Scientist: The target is NirD, the small subunit of nitrite reductase from Mumia. The site is a patch of strands with neighbouring loops and helical residues, and the binder is a 78-residue miniprotein.

Target sequence: MATSSGVATWVKVCDAGELVVGIGVSALIRGKQVALFKTDERSLRAVGNRDPYAGTQTMARGLVVQRDGHTLLAAPAGRELFDLETGQCVDDPMTRVPTYPVRVVNGFVEVCITTRG

Starting binder: LEKEFIEELRPLSLKGFSEEEIEVIKAFGKFLFRKFGEENVDVIYFPDGVRFNVGDYVIDIRMKNGEVVFSIRRRERR

Structure prediction before any mutation:
């Protein structure tokens, strides 16, 4: 049975008011490149910023799309669709981007980064 | 490494900045990484600029009315 360990750290990124619905923000946080989105007035999502098809750190420039009850991200280069909740590519079950927990505490957006301790 | 993130600035967020302004921002980011350590400096790209979080300081470089505005403030504890 395999086990893994990591240290989870909540990192303060920005004020919640600095985020605009549908417009992504890219961030380098504790060595991880993260694309952070406000997907509606109450929802935040964070995924890895690397576009797995283009190989570039550009997911924050993608287009947020609501389709069939799912919140998706169209990658900026090829427009491949990723589920922002799970990180799964819609048309390729073998391709996934990492996702990161996000919360708002006292008006600040925090993203949870797990690193090896 | 995270230095590559700084080198990729132009295509991602800083379209309104001149090449010289981007080079200054890159140099500043590299200075912060060298001075404080790469894992102690967070970088956030907004549509109109860049933020560096280091220690108790928030450093913003933003485009405002065609001018680059550089600001530093001490972060309040919460």
């Amino acid at each position: 049975m395999a086990t893994s360990s990591g240290v989870a750290t909540w990192v303060k990124v920005c004020d919640a008011g600095e985020l605009v619905v549908g417009i992504g923000v890219s961030a380098l946080i504790r060595g991880k490149q993260v694309a952070l989105f406000k997907t509606d007035e109450r929802s935040l999502r964070a995924v890895g910023n690397r576009d797995p098809y283009a190989g570039t750190q550009t997911m924050a420039r993608g287009l947020v799309v609501q389709r069939d009850g799912h919140t998706l991200l169209a990658a900026p280069a090829g427009r491949e669709l990723f589920d922002l909740e799970t990180g799964q590519c819609v048309d390729d079950p073998m391709t996934r981007v990492p996702t990161y927990p996000v919360r708002v505490v006292n008006g600040f957006v925090e993203v949870c980064i797990t690193t090896r301790g | 490494l995270e230095k590559e993130f700084i080198e990729e600035l132009r295509p991602l967020s800083l379209k309104g900045f001149s090449e010289e302004e981007i080079e200054v921002i890159k140099a500043f980011g590299k200075f912060l990484f060298r001075k404080f350590g790469e894992e102690n400096v967070d970088v956030i790209y907004f549509p109109d600029g860049v933020r560096f979080n280091v220690g108790d300081y928030v450093i913003d470089i933003r485009m405002k009315n065609g001018e680059v505005v550089f600001s530093i403030r001490r972060r309040e504890r919460r």

How do they fit together?

Colleague: Every structure and outcome here is computed, not measured in an assay. The binder's first strand pairs with a target strand, with backbone hydrogen bonds from binder V43 and Y45 to target L28 and S26. The binder's first helix lies alongside, and its R51 and R62 form salt bridges with target E18. Each variant is made from, and compared with, the best design so far, called the template.

Scientist: Is E2I with I44E expected to enhance or reduce affinity?

Colleague: It is expected to reduce it greatly. Binder E2, in the first helix, has no stable contact, whereas I44, in the first strand, rests against target V13 and A27. The variant cannot be placed reliably on the target. A charge in that nonpolar patch is the likely cause, though the substitutions are not separated.

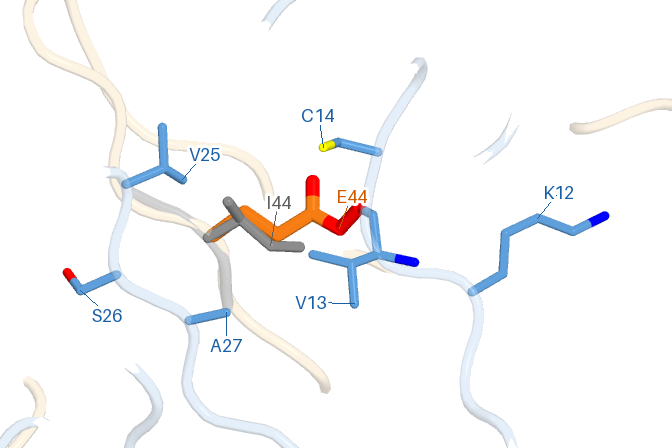
I44E, with the old side chain in gray, the new in orange, and target residues including V13, V25 and A27 in blue. Here and below, any dashes link polar atoms that lie close in one sampled model; the text follows the consensus of the predictions, so the two can differ.

Scientist: Suppose L12I is introduced. What happens to binding?

Colleague: Probably little changes. Leucine in the binder's first helix lies against target T58 and R61, while isoleucine only grazes target S26. Those leucine contacts seem dispensable, and the starting design remains the template.

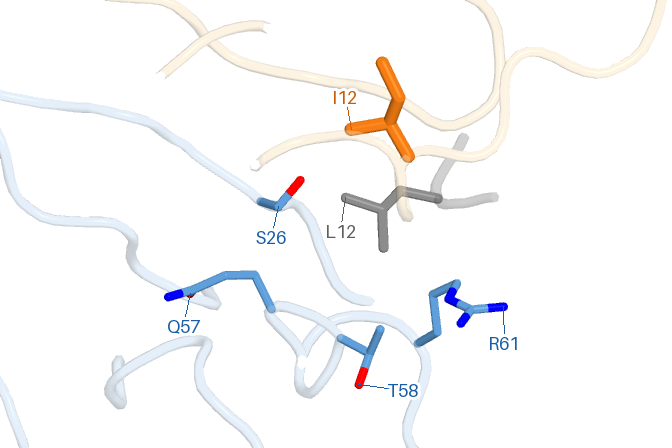
L12I beside target S26, Q57, T58 and R61.

Scientist: Summarise the binding consequence of V43Y with R78V.

Colleague: Essentially unaltered binding is predicted. Tyrosine keeps valine's packing and backbone hydrogen bond with target L28, as strand pairing uses main-chain atoms. At the binder's tail, valine gives up arginine's contact with target F108 but also removes a positive charge near target K12. Neither substitution is kept.

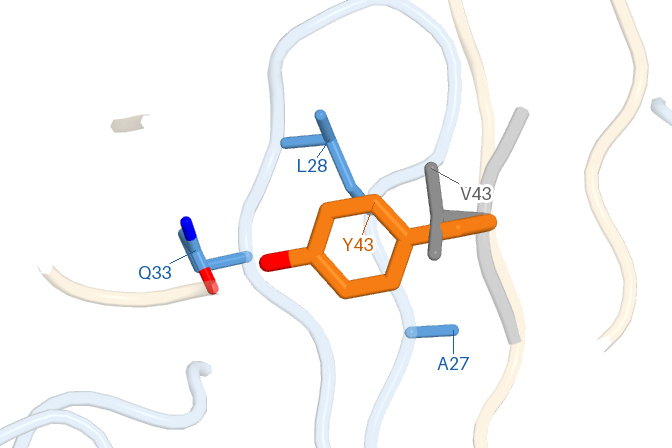
V43Y beside target A27, L28 and Q33.

Scientist: Is E39Q with R75P better, worse or a tie?

Colleague: A predicted tie, so the template stands. Both are binder loop positions. Residue 39 brushes target R30 before and after, and proline loses only arginine's faint contact with target K12.

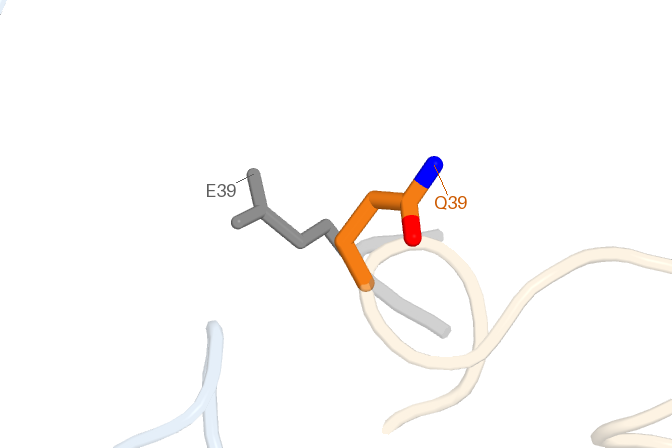
E39Q, with no target residue near enough to be drawn.

Scientist: Should D42I raise or lower affinity?

Colleague: It is expected to raise it greatly. Aspartate, in the binder's first strand, touches target I29 and makes a salt bridge and a hydrogen bond with target R30. Isoleucine trades those polar links for packing against target V11 as well as I29, plausibly burying more nonpolar surface. Other contacts shift too, with binder L1 reaching target L28 and binder E8 bonding to target N49. This becomes the template.

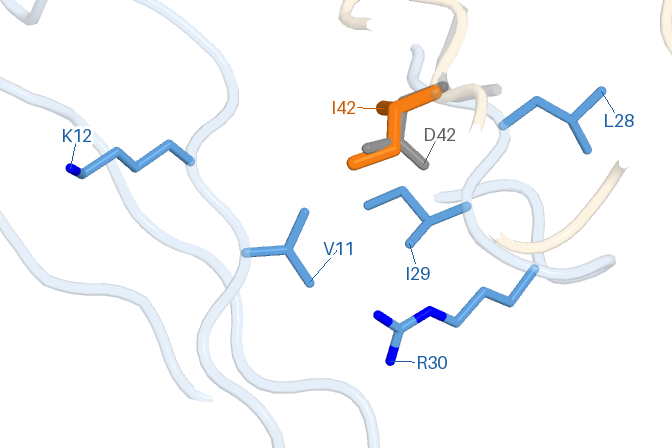
D42I beside target V11, I29 and R30.

Scientist: What would I44Y with R75W do to binding?

Colleague: It would probably weaken sharply. In this template binder I44 nestles against target V13 and V25, while binder R75 only skims target K12. No dependable arrangement emerges for the variant, so its contacts cannot be read.

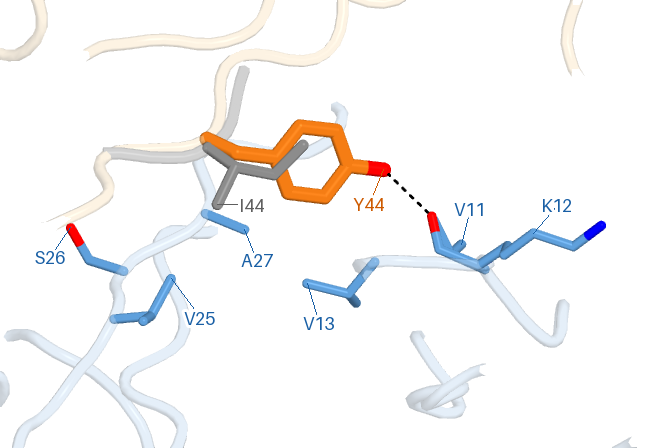
I44Y beside target K12, V13, V25 and A27.

Scientist: How would you sum up I44Q?

Colleague: Greatly reduced binding is predicted, again without a reliable placement. Glutamine is uncharged, which suggests that even a neutral polar group is a poor replacement for isoleucine against target V13 and V25.

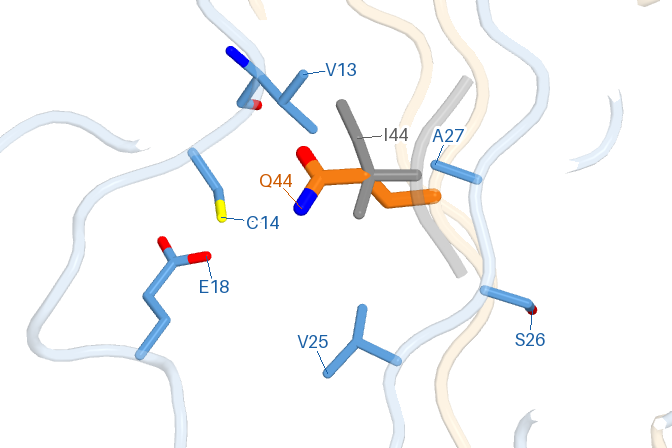
I44Q beside target V13, C14, V25 and A27.

Scientist: And I44Y alone: better, worse or tie?

Colleague: Far worse in the prediction, with no trustworthy complex, so tyrosine does this damage without R75W. Its long ring and hydroxyl probably cannot fit where isoleucine meets target V13 and V25. The template keeps I44.

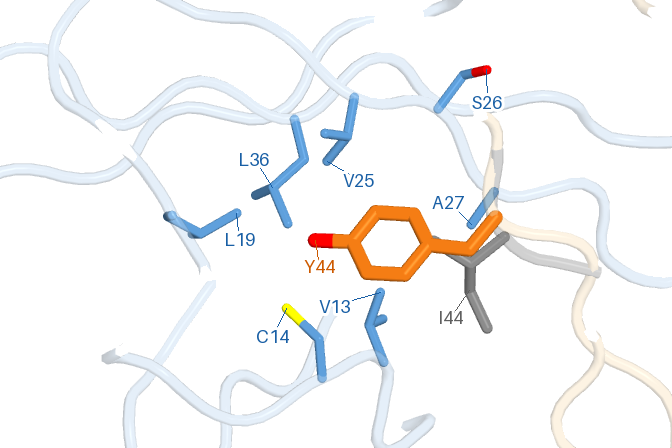
I44Y beside target V13, L19, V25 and L36.

Scientist: Is E4N expected to enhance or reduce affinity?

Colleague: It is expected to do neither, and is not kept. Glutamate in the binder's first helix leans on target L28, while the shorter asparagine only brushes target Q33 and Q57. Neither the charge nor that packing appears essential.

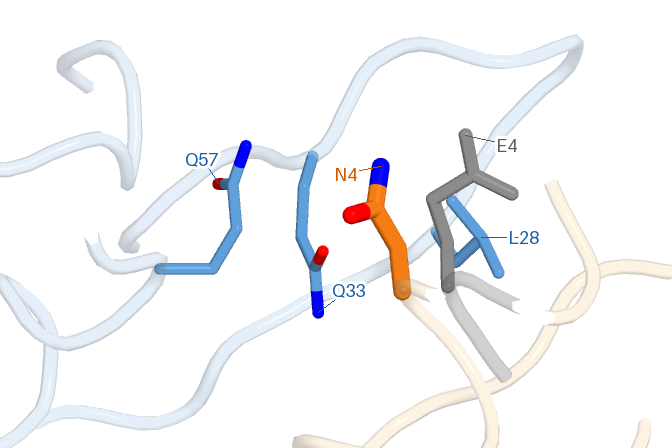
E4N beside target L28, Q33 and Q57.

Scientist: Suppose F46L and P47I go in together. What happens?

Colleague: Binding would likely weaken a great deal. Binder F46, in the first strand, covers target V25, but leucine finds no lasting contact. In the following loop, proline lightly touches target I23, G24 and V25, and isoleucine only I23. Binder R78 also leaves target N106 and F108. Losing the ring's reach may matter, as may losing proline's rigidity.

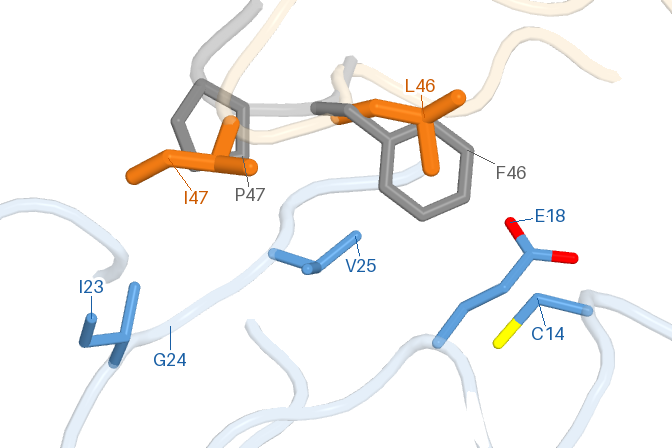
F46L and P47I beside target E18, I23, G24 and V25.

Scientist: What is the consequence of L1I with F46Y?

Colleague: Much reduced predicted binding. The binder's first residue still meets target L28 and adds G31. Tyrosine stays on target V25 and gains a hydrogen bond to target E18, so the local contacts do not explain the drop. Farther away, binder N53 loses its hydrogen bond to the backbone of target K12, which may contribute.

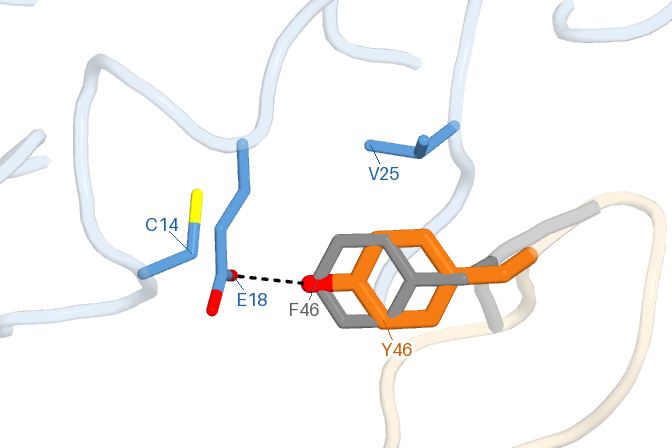
F46Y beside target C14, E18 and V25.

Scientist: Tag F46R as better, worse or tie.

Colleague: Far worse, as modelled. Arginine gains a salt bridge with target E18 but abandons target V25. Binder N53 again loses its bond, and binder I42 comes off target I29. An added charge pair apparently cannot replace phenylalanine's nonpolar packing, and the template keeps F46.

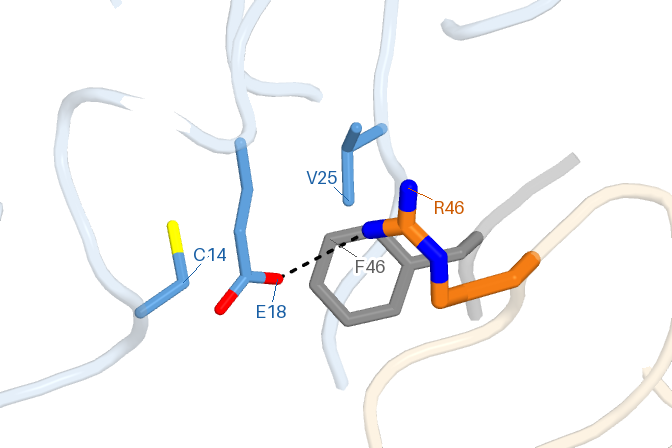
F46R beside target C14, E18 and V25.

Scientist: Is V41R with I44V likely to enhance or reduce affinity?

Colleague: It is expected to reduce it. At binder loop position 41, valine skims target L28, and arginine skims both L28 and R30. Binder V44 still meets target V13 and V25, but with one carbon fewer it may fill the space less well. Binder E8 and N53 also lose hydrogen bonds. Neither substitution can be blamed alone, and neither is kept.

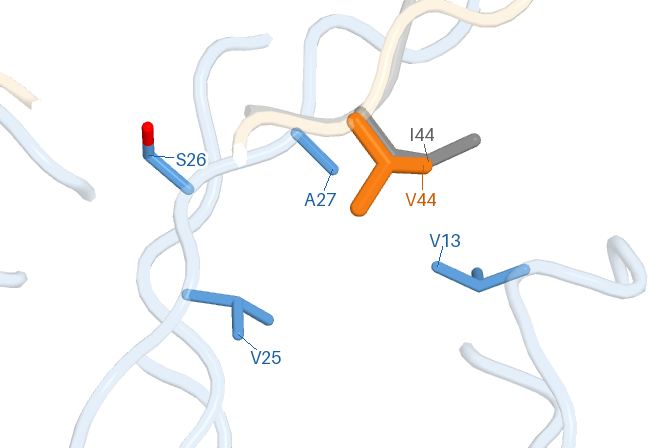
I44V beside target V13, V25, S26 and A27.

Scientist: What happens to binding if P11Q and Y45F are introduced?

Colleague: It would likely improve. In the binder's first helix, proline has no stable target contact, while glutamine just reaches target R61. Binder residue 45 keeps its backbone bond to target S26, but its ring shifts from S26 to target L28. Phenylalanine suits a leucine neighbour, and glutamine generally suits a helix better than proline, so either could help. Both enter the template.

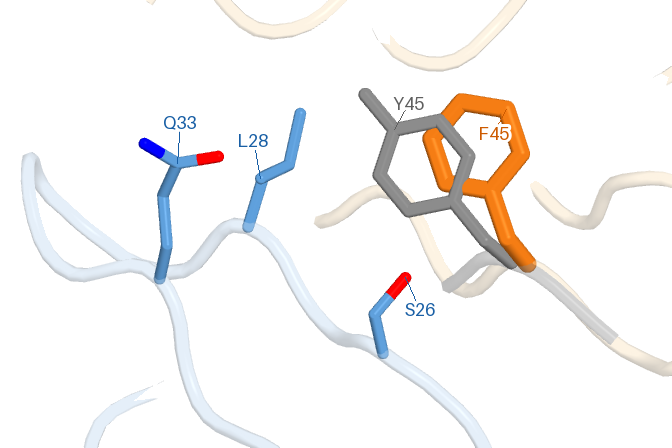
Y45F beside target S26, L28 and Q33.

Scientist: Summarise the effect of E8D.

Colleague: Reduced binding is predicted. From the binder's first helix, glutamate hydrogen-bonds to target S26 and N49, whereas aspartate bonds to target Q33 instead. The charge is the same, so reach is probably what counts.

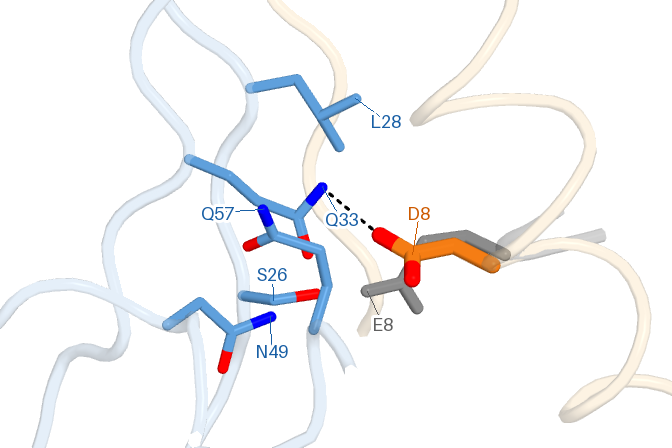
E8D beside target S26, Q33 and N49.

Scientist: Better, worse or tie for F45W?

Colleague: Worse, by prediction. The backbone bond survives, but the larger ring lies against target S26 rather than L28. Binder E8 loses its hydrogen bond to that serine, although binder Q11 gains one to target R61. Tryptophan may crowd this spot, and F45 stays.

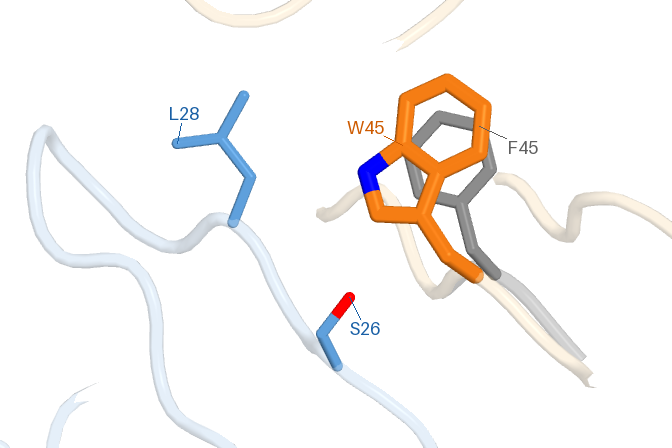
F45W beside target S26 and L28.

Scientist: Should L12A with I42D raise or lower affinity?

Colleague: The pair is expected to raise it, and becomes the template. Binder L12 has no lasting contact by now, and alanine grazes target R61. Aspartate at 42 leaves target V11, keeps I29 and restores the salt bridge with R30, while binder I44 shifts from target V25 to A27. Since isoleucine at 42 is strongly favored in the starting design, either alanine outweighs its loss or the preference depends on the surrounding sequence.

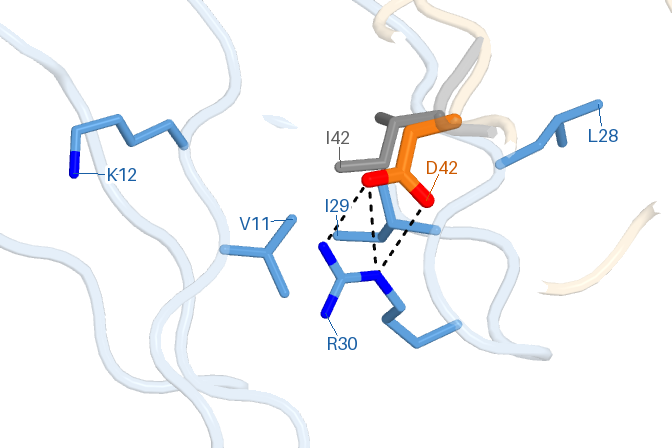
I42D beside target V11, I29 and R30.

Scientist: Suppose the binder takes E8N and R51G. What follows?

Colleague: Binding would probably weaken severely. Binder residue 8 swaps its hydrogen bond from target S26 to Q33, much as in E8D. Glycine in the binder's second strand removes a salt bridge with target E18 and may loosen the strand. Either could be costly, and neither is kept.

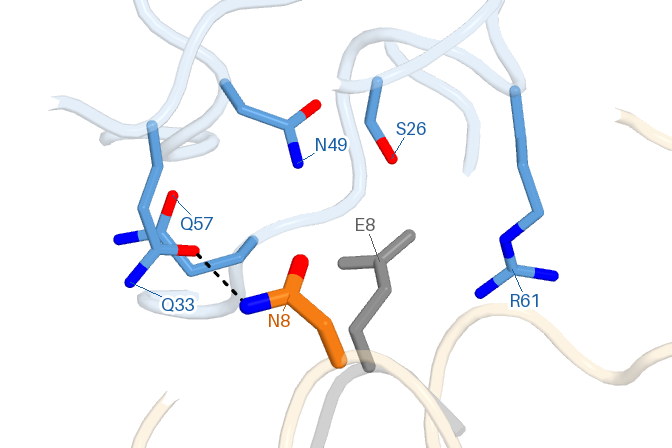
E8N beside target S26, Q33 and N49.

Scientist: What is the binding consequence of A12Q with D42I?

Colleague: Reduced binding is predicted, so the template stands. Glutamine, like alanine, only brushes target R61, and adds a faint touch on S26. Isoleucine regains target V11 at the cost of the R30 salt bridge, and binder I44 moves from target A27 back to V25. This fits a benefit from alanine, aspartate or both, without separating them.

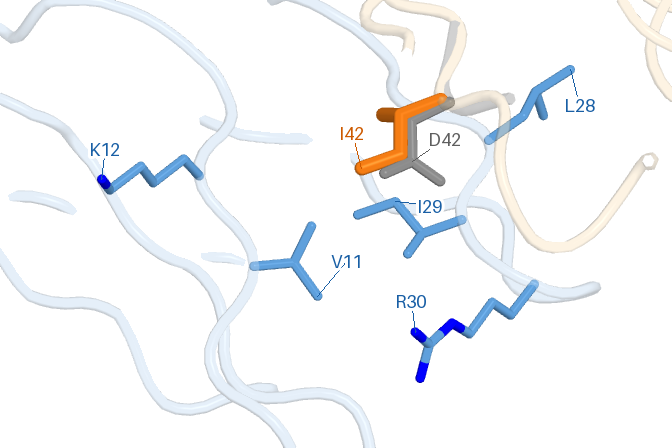
D42I beside target V11, I29 and R30.

Scientist: Which design is best overall?

Colleague: The one carrying P11Q, L12A and Y45F, with aspartate at 42 as in the start. Its interface is confidently modelled, and it is predicted to bind far better than the starting design.

Final binder: LEKEFIEELRQASLKGFSEEEIEVIKAFGKFLFRKFGEENVDVIFFPDGVRFNVGDYVIDIRMKNGEVVFSIRRRERR

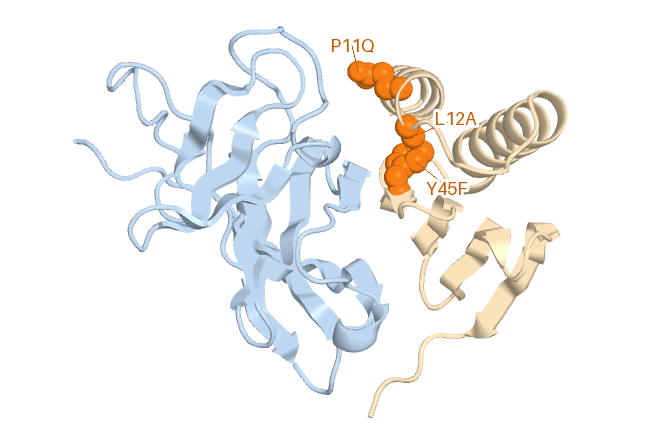
The final complex, with the target in pale blue, the binder in pale orange, and side chains that differ from the start as orange spheres.

Scientist: So what does this target want from a binder?

Colleague: The predictions favor a binder strand paired with target S26 and L28 and carrying nonpolar side chains of well-matched size. That means isoleucine at 44 against target V13 and A27 or V25, phenylalanine at 45 against target L28, and phenylalanine at 46 over target V25. Binder position 42 can use isoleucine against target V11 and I29 or aspartate against target R30, and the best design combines aspartate with alanine at 12.

Around that strand, they favor keeping binder E8, long enough to reach target S26, along with the arginines facing target E18 and the bond from binder N53 to the target's backbone, though the evidence for these last two is indirect. Binder positions 4, 39, 43, 75 and 78 tolerate some change.

They disfavor polar or bulky residues at binder position 44, tryptophan at 45, a shorter side chain at 8, and exchanging the ring at 46 for a charge. A new hydrogen bond or salt bridge does not by itself bring better predicted binding, especially when it displaces nonpolar packing.